Designing a minibinder against a host attachment protein

The target was a host attachment protein from an Ignavibacteria bacterium, and the sequence used may represent a single domain of it.

Target sequence: MEKKAGIWIDTQKAFIVTLDKSGHATKTILSQIETKVRIAGESKDFTRFGKQYFSPDEKKENKRKQEERDFFKAILKEITISDEIVIFGPAGMKKELEKFLREDKSLKFMIMSVETAAKMTDNQMVSWVKDYFNHVSVGS

The starting design was a 70-residue minibinder that met the target with two helices.

Starting sequence: SERERLIAETDAEIGRLQEAVLFYQQILAYYKENGLDGPAGKAIQAEARRLEAESIERWRAAKRLLRELE

Predicted starting complex, target first:
Amino acid sequence: MEKKAGIWIDTQKAFIVTLDKSGHATKTILSQIETKVRIAGESKDFTRFGKQYFSPDEKKENKRKQEERDFFKAILKEITISDEIVIFGPAGMKKELEKFLREDKSLKFMIMSVETAAKMTDNQMVSWVKDYFNHVSVGS
Amino acid sequence: SERERLIAETDAEIGRLQEAVLFYQQILAYYKENGLDGPAGKAIQAEARRLEAESIERWRAAKRLLRELE
């Protein structure tokens, strides 16, 4: 039987539902991505000679990209045994995860879909994943 | 051996089917993102969904066969 997984994802966490013929399992992976932005209100002379190699915005973006990659790698580790996956969530992280996963040419699983879904409870996420794979299996 | 040959052929077929599914998914995404919902656009999307579903079923069958060969 195919191993199926659904991944609900936003910037703070991924909630993974794994299905098999005997039931389901769940796992939560917490993101370390810092989303707070501090705007320096005090003037600094960033055009002074040789001082600034990177702007503050570039440093924050590089750190965020690294934290994002670490988060996605942790997710990938949990789903590598799956045959079929679906990604769902409220905003842009689902698309970023899809992009990351498709870069890995050794990918053994099929990404069935990337779906927009609101924030929901853990039990709702389990039901959503079960309904999704029942719909796909029945030929919706 | 013949078994090893069948494994290699089945693995290659799985790869081709994954590429086919991705291609149909990209067509569907393009039409959705660009709002191409006229009668011709709807017909193309329906055919892409049909071909995607067929490719997924063939992919599932190939994966099952590979497990039996290994």
């Amino acid at each position: 039987m195919e191993k199926k997984a659904g991944i609900w994802i936003d910037t703070q966490k991924a909630f993974i539902v794994t299905l098999d013929k005997s039931g389901h399992a769940t796992k939560t992976i917490l993101s370390q991505i810092e989303t707070k932005v501090r705007i320096a209100g005090e003037s600094k002379d960033f055009t002074r000679f040789g001082k600034q190699y990177f702007s503050p915005d570039e440093k924050k973006e590089n750190k965020r990209k690294q934290e994002e990659r670490d988060f996605f790698k942790a997710i990938l580790k949990e789903i590598t045994i799956s045959d079929e996956i679906v990604i769902f969530g409220p905003a842009g992280m689902k698309k970023e995860l899809e992009k990351f996963l498709r870069e890995d040419k050794s990918l053994k699983f099929m990404i069935m879909s990337v779906e927009t879904a609101a924030k929901m409870t853990d039990n709702q996420m389990v039901s959503w994943v079960k309904d999704y794979f029942n719909h796909v299996s029945v030929g919706s | 051996s013949e078994r090893e040959r069948l494994i290699a052929e089945t693995d290659a077929e799985i790869g081709r089917l994954q590429e086919a599914v991705l291609f149909y998914q990209q067509i569907l995404a393009y039409y959705k993102e660009n709002g191409l919902d006229g009668p011709a656009g709807k017909a193309i999307q329906a055919e892409a969904r049909r071909l995607e579903a067929e490719s997924i079923e063939r992919w599932r069958a190939a994966k099952r066969l590979l497990r039996e060969l290994e």

The site consisted mostly of target loops, notably the stretch from Leu107 to Ser113. Nearby lay the basic Arg102 and Lys105 and the acidic Glu2, Asp83 and Glu84. All structures, and all verdicts on whether binding rose, fell or held, came from computation rather than measurement. Each trial made one mutation in the best binder so far, called the parent.

1. R60K, in the binder's second helix, was predicted to bind worse. Arg60 had formed a salt bridge with the target's Glu84, whereas lysine only grazed Glu84 and Glu2. The charge was conserved, so the longer reach and broader charged group of arginine probably mattered. The parent kept Arg60.

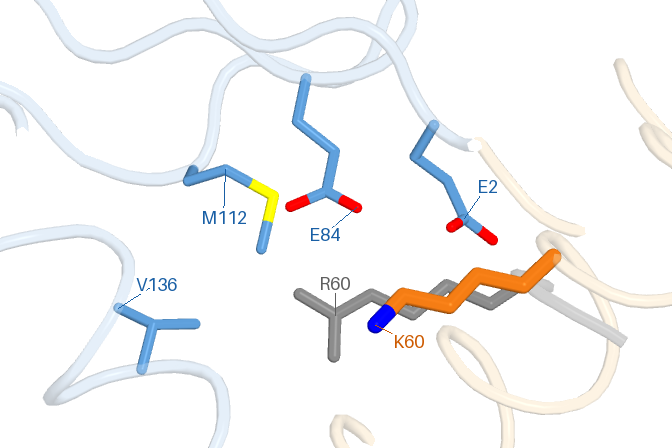
R60K near target Glu2, Glu84, Met112 and Val136, with the old side chain gray, the new one orange and target residues blue. Only one of the repeated predictions is pictured each time, with dashes for its possible hydrogen bonds; the text counts only contacts that most of the models share.

2. K63I, also in the second helix, gave a large predicted loss and was discarded. Lys63 had made a salt bridge with the target's Asp83 and a hydrogen bond to the backbone of target Lys108. An isoleucine side chain can do neither, which may explain why the variant could not be placed reliably on the target.

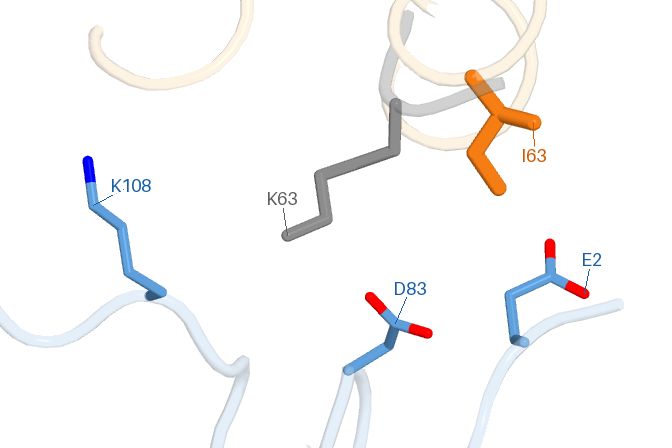
K63I laid onto the parent's pose, with target Glu2, Asp83 and Lys108.

3. With L22H, in the first helix, predicted affinity increased. Leu22 had rested against the target's Arg102, and histidine kept that contact while adding a hydrogen bond to it. Elsewhere, binder Gln18 gained a hydrogen bond to the backbone of target Leu107, and binder Trp59 came against target Phe109. A flat, polar ring plausibly suited the arginine better than leucine did. This variant became the parent.

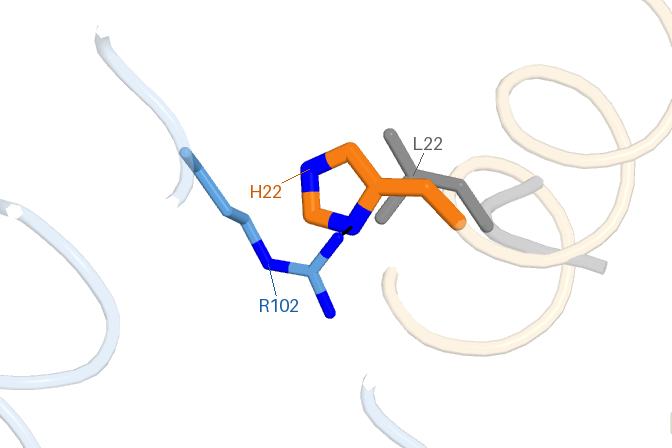
L22H beside target Arg102.

4. E52K left predicted binding essentially unchanged. Both glutamate and lysine at this second-helix position only brushed the target's Met112, so the reversal of charge apparently had little to act on. Glu52 was retained.

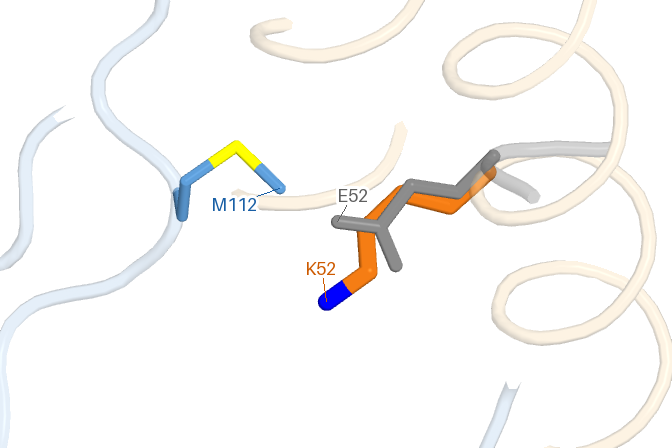
E52K beside target Met112.

5. W59F, in the second helix, brought a predicted gain. Trp59 had lain against the target's Asp83, Glu84, Phe109 and Met110, and phenylalanine kept all of these except Glu84. Binder Gln18 also gained a hydrogen bond to the backbone of target Phe109. The smaller ring may have let the binder settle more snugly against the loop. The new parent carried both His22 and Phe59.

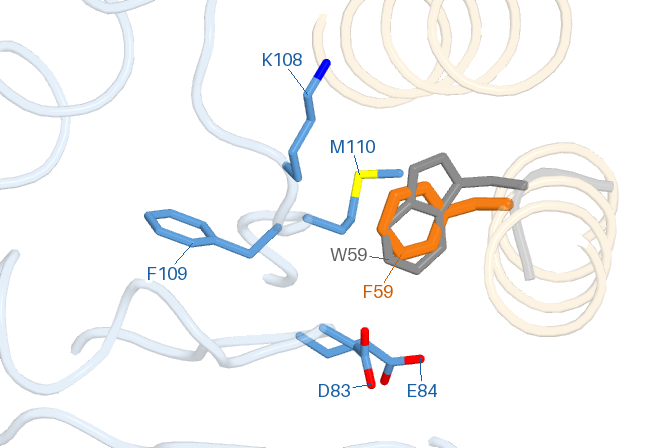
W59F with target Asp83, Glu84, Lys108, Phe109 and Met110.

6. D11E, in the first helix, was predicted to bind about as well as the parent. Asp11 had formed a salt bridge with the target's Lys108, while the longer glutamate made only glancing contact. That salt bridge therefore seemed to contribute little. Asp11 stayed.

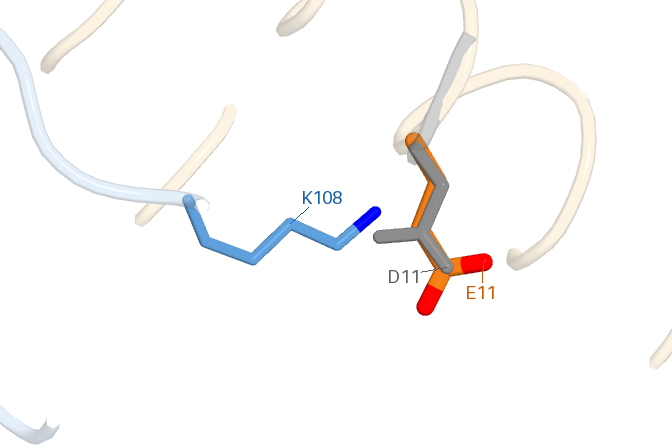
D11E beside target Lys108.

7. F59A sharply reduced predicted binding. Phe59 had covered the target's Asp83, Phe109 and Met110, but alanine reached only Met110. Binder Gln18 exchanged its hydrogen bonds to the backbone of target Leu107 and Phe109 for one to that of Lys108. Binder Ile56 met target Met110, and binder Arg60 came close to the like-charged target Lys4. Removing the ring apparently both stripped away packing and shifted the interface, and Phe59 was kept.

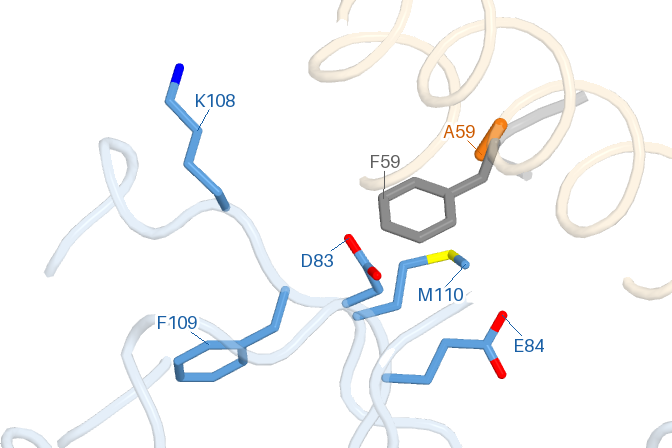
F59A with target Asp83, Glu84, Lys108, Phe109 and Met110.

8. Q25W, in the first helix, lowered predicted affinity. Gln25 had hydrogen-bonded to the target's Arg102 and to the backbone of Ile111 and Met112. Tryptophan kept only the Met112 bond and leaned on Met112 and Ser113, while binder His22 lost its hydrogen bond to Arg102. The added packing seemingly could not replace an amide able to both donate and accept hydrogen bonds. The mutation was dropped.

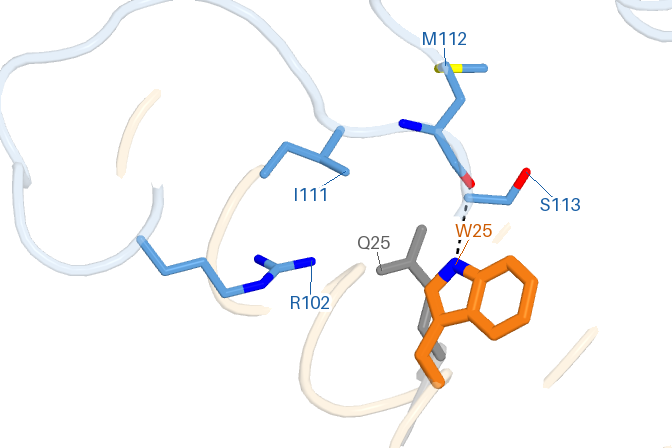
Q25W with target Arg102, Ile111, Met112 and Ser113.

9. H22K produced a predicted loss. Lysine still lay along the target's Arg102, but it lacked the hydrogen bond made by histidine and brought a positive charge near target Lys105. Repulsion in this basic patch was a likely contributor, and new packing between binder Arg60 and target Glu84 did not compensate. His22 remained.

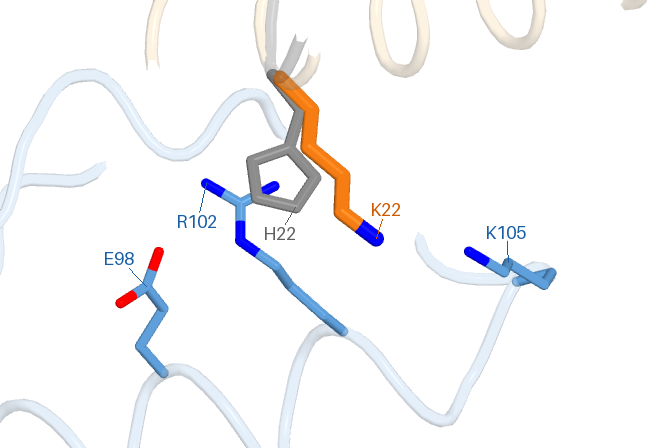
H22K with target Glu98, Arg102 and Lys105.

10. K63I, now made in the parent carrying His22 and Phe59, was again predicted to bind far worse. Here Lys63 had nestled against the target's Asp83, in addition to forming the salt bridge with it and the hydrogen bond to the Lys108 backbone. Once more the variant had no dependable modelled position, suggesting that the earlier gains had not eased the need for this lysine. Lys63 was kept.

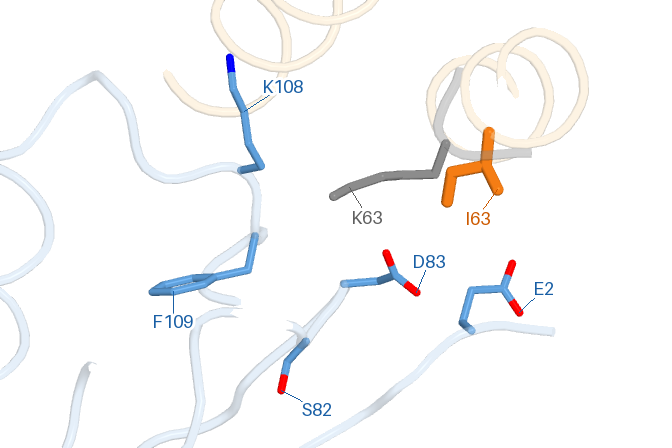
K63I laid onto the parent's pose, with target Glu2, Ser82, Asp83, Lys108 and Phe109.

11. A53L, in the second helix, made no appreciable difference to predicted binding. Ala53 had no consistent contact with the target, and leucine only skimmed the target's terminal Ser140. The salt bridge between binder Arg64 and target Glu2 disappeared without evident cost, hinting that it was dispensable. The parent was unchanged.

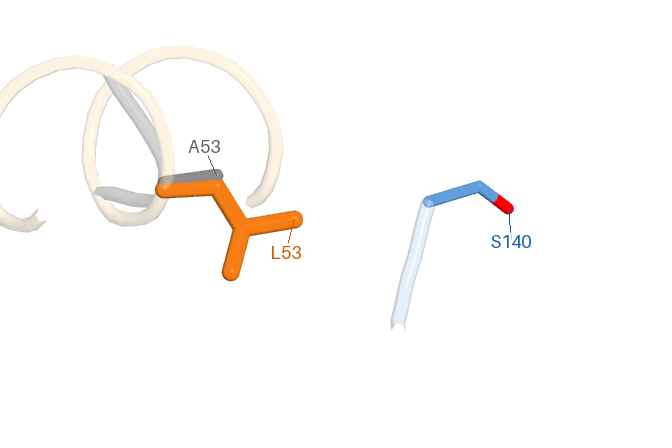
A53L beside target Ser140.

12. With H22W, predicted affinity held roughly steady. Tryptophan stayed against the target's Arg102 but did not hydrogen-bond to it, and binder Glu57 picked up a contact with target Ser140. Since histidine and tryptophan both fared better than leucine or lysine, an aromatic ring beside the arginine may have mattered more than the hydrogen bond itself. With no clear gain, His22 was retained.

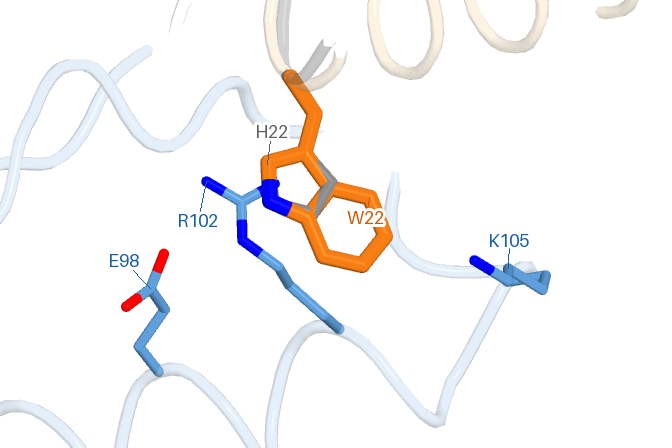
H22W with target Glu98, Arg102 and Lys105.

13. Q18Y, in the first helix, caused a steep drop in predicted affinity. Gln18 had hydrogen-bonded to the backbone of the target's Leu107 and Phe109. Tyrosine instead bonded to Arg102 and pressed against Phe109 and Met110, while binder Phe59 lost contact with target Asp83. The bulky ring probably gave up a close polar fit to the loop and disturbed neighbouring packing. Gln18 stayed.

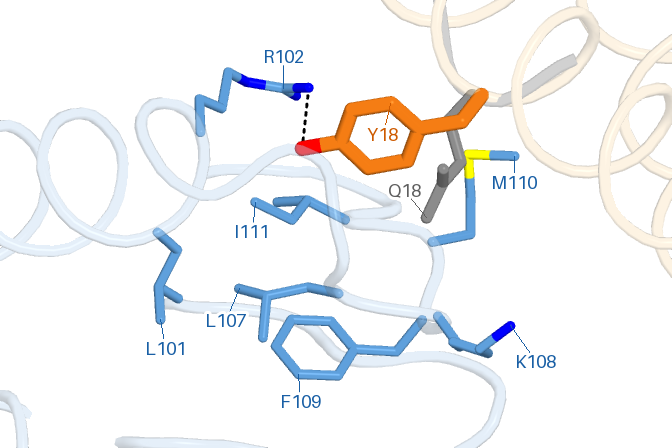
Q18Y with target Leu101, Arg102 and Leu107 through Ile111.

14. Predicted binding was about the same after E19R, in the first helix. Glu19 had formed a salt bridge with the target's Lys105, whereas arginine made no lasting contact. As at binder position 11, the ion pair seemed to be worth little, perhaps because water competed for the charges. The mutation was not carried forward.

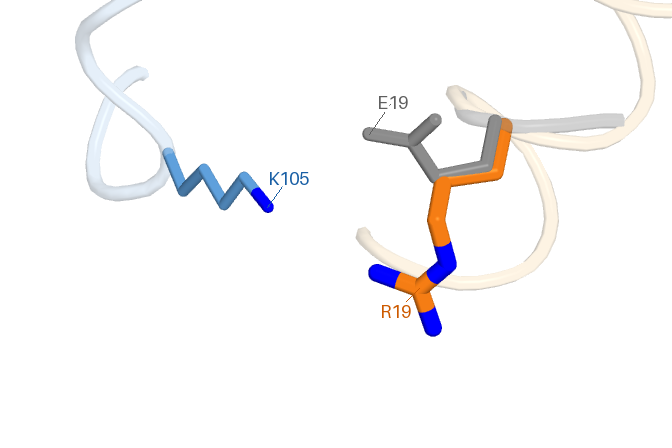
E19R beside target Lys105.

15. I14Y, in the first helix, was predicted to bind much worse. Ile14 had made only slight contact with the target's Lys108, yet the tyrosine variant yielded no trustworthy model of the complex. The contacts did not explain this, although the larger ring might have crowded the target loop or the binder's own helices. Ile14 was kept.

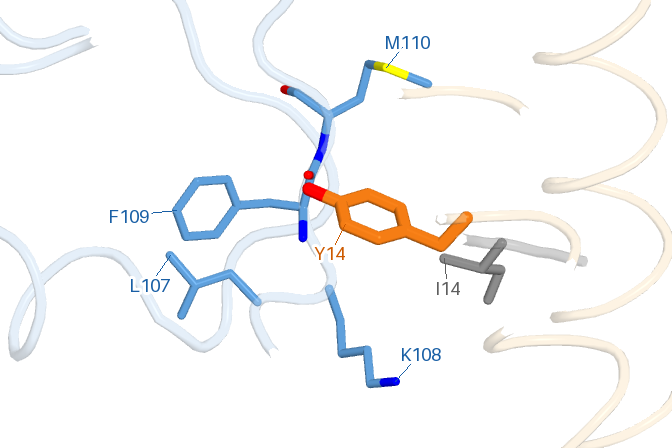
I14Y laid onto the parent's pose, with target Leu107, Lys108, Phe109 and Met110.

16. R60V reduced predicted binding. The short, uncharged valine gave up the salt bridge from Arg60 to the target's Glu84 and rested against target Glu2 instead. Both lysine and valine had now lost that bridge and fared worse, supporting the inference that it was valuable. Arg60 remained.

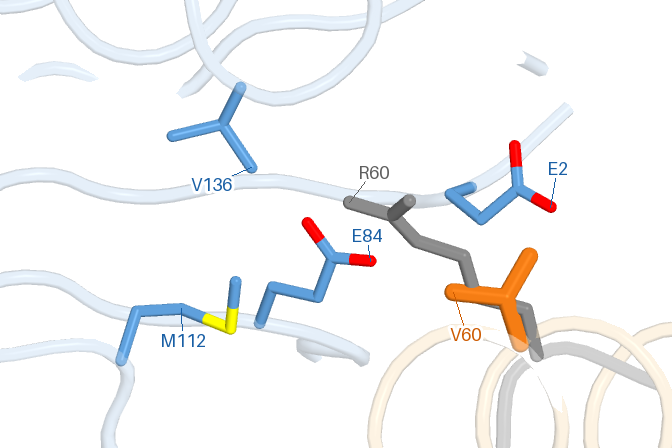
R60V with target Glu2, Glu84, Met112 and Val136.

The best design overall was the parent established in trial 5, carrying L22H and W59F. It was predicted to bind far better than the starting design, and its interface was modelled with confidence.

Final sequence: SERERLIAETDAEIGRLQEAVHFYQQILAYYKENGLDGPAGKAIQAEARRLEAESIERFRAAKRLLRELE

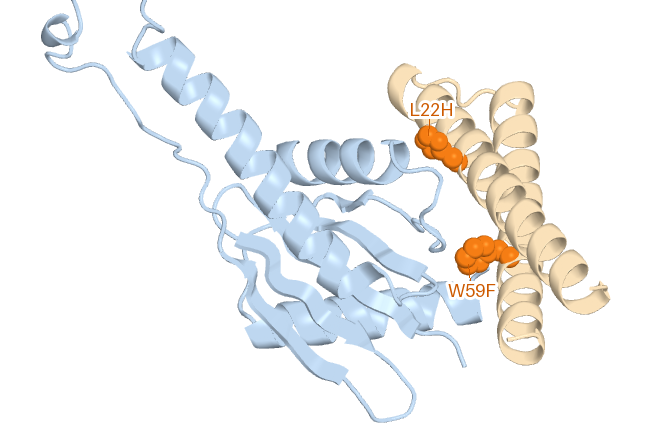
The final complex, with the target pale blue, the binder pale orange and the side chains that differ from the start as orange spheres.

For this target, the predictions favored a binder that combined hydrogen bonds to the loop backbone with well-sized aromatic packing. Glutamine suited binder positions 18 and 25, where its amide engaged the target backbone between Leu107 and Met112. Position 59 favored phenylalanine against target Phe109 and Met110, with tryptophan less suitable and alanine far less so. Position 22 favored histidine or tryptophan beside target Arg102. Binder Val21 and Ile56 supplied hydrophobic contacts to target Met110 and Met112, though neither was tested.

Among the charged contacts, the predictions favored lysine at binder position 63, facing target Asp83 and the Lys108 backbone, and arginine at 60, facing target Glu84. Binder Arg67 also paired with Asp83 but was never varied. Positions 11, 19, 52 and 53 tolerated the substitutions tried. The changes to avoid, by these predictions, were bulky aromatics at 14, 18 or 25, lysine at 22, removal of the ring at 59, and any loss of the salt bridges from 60 and 63.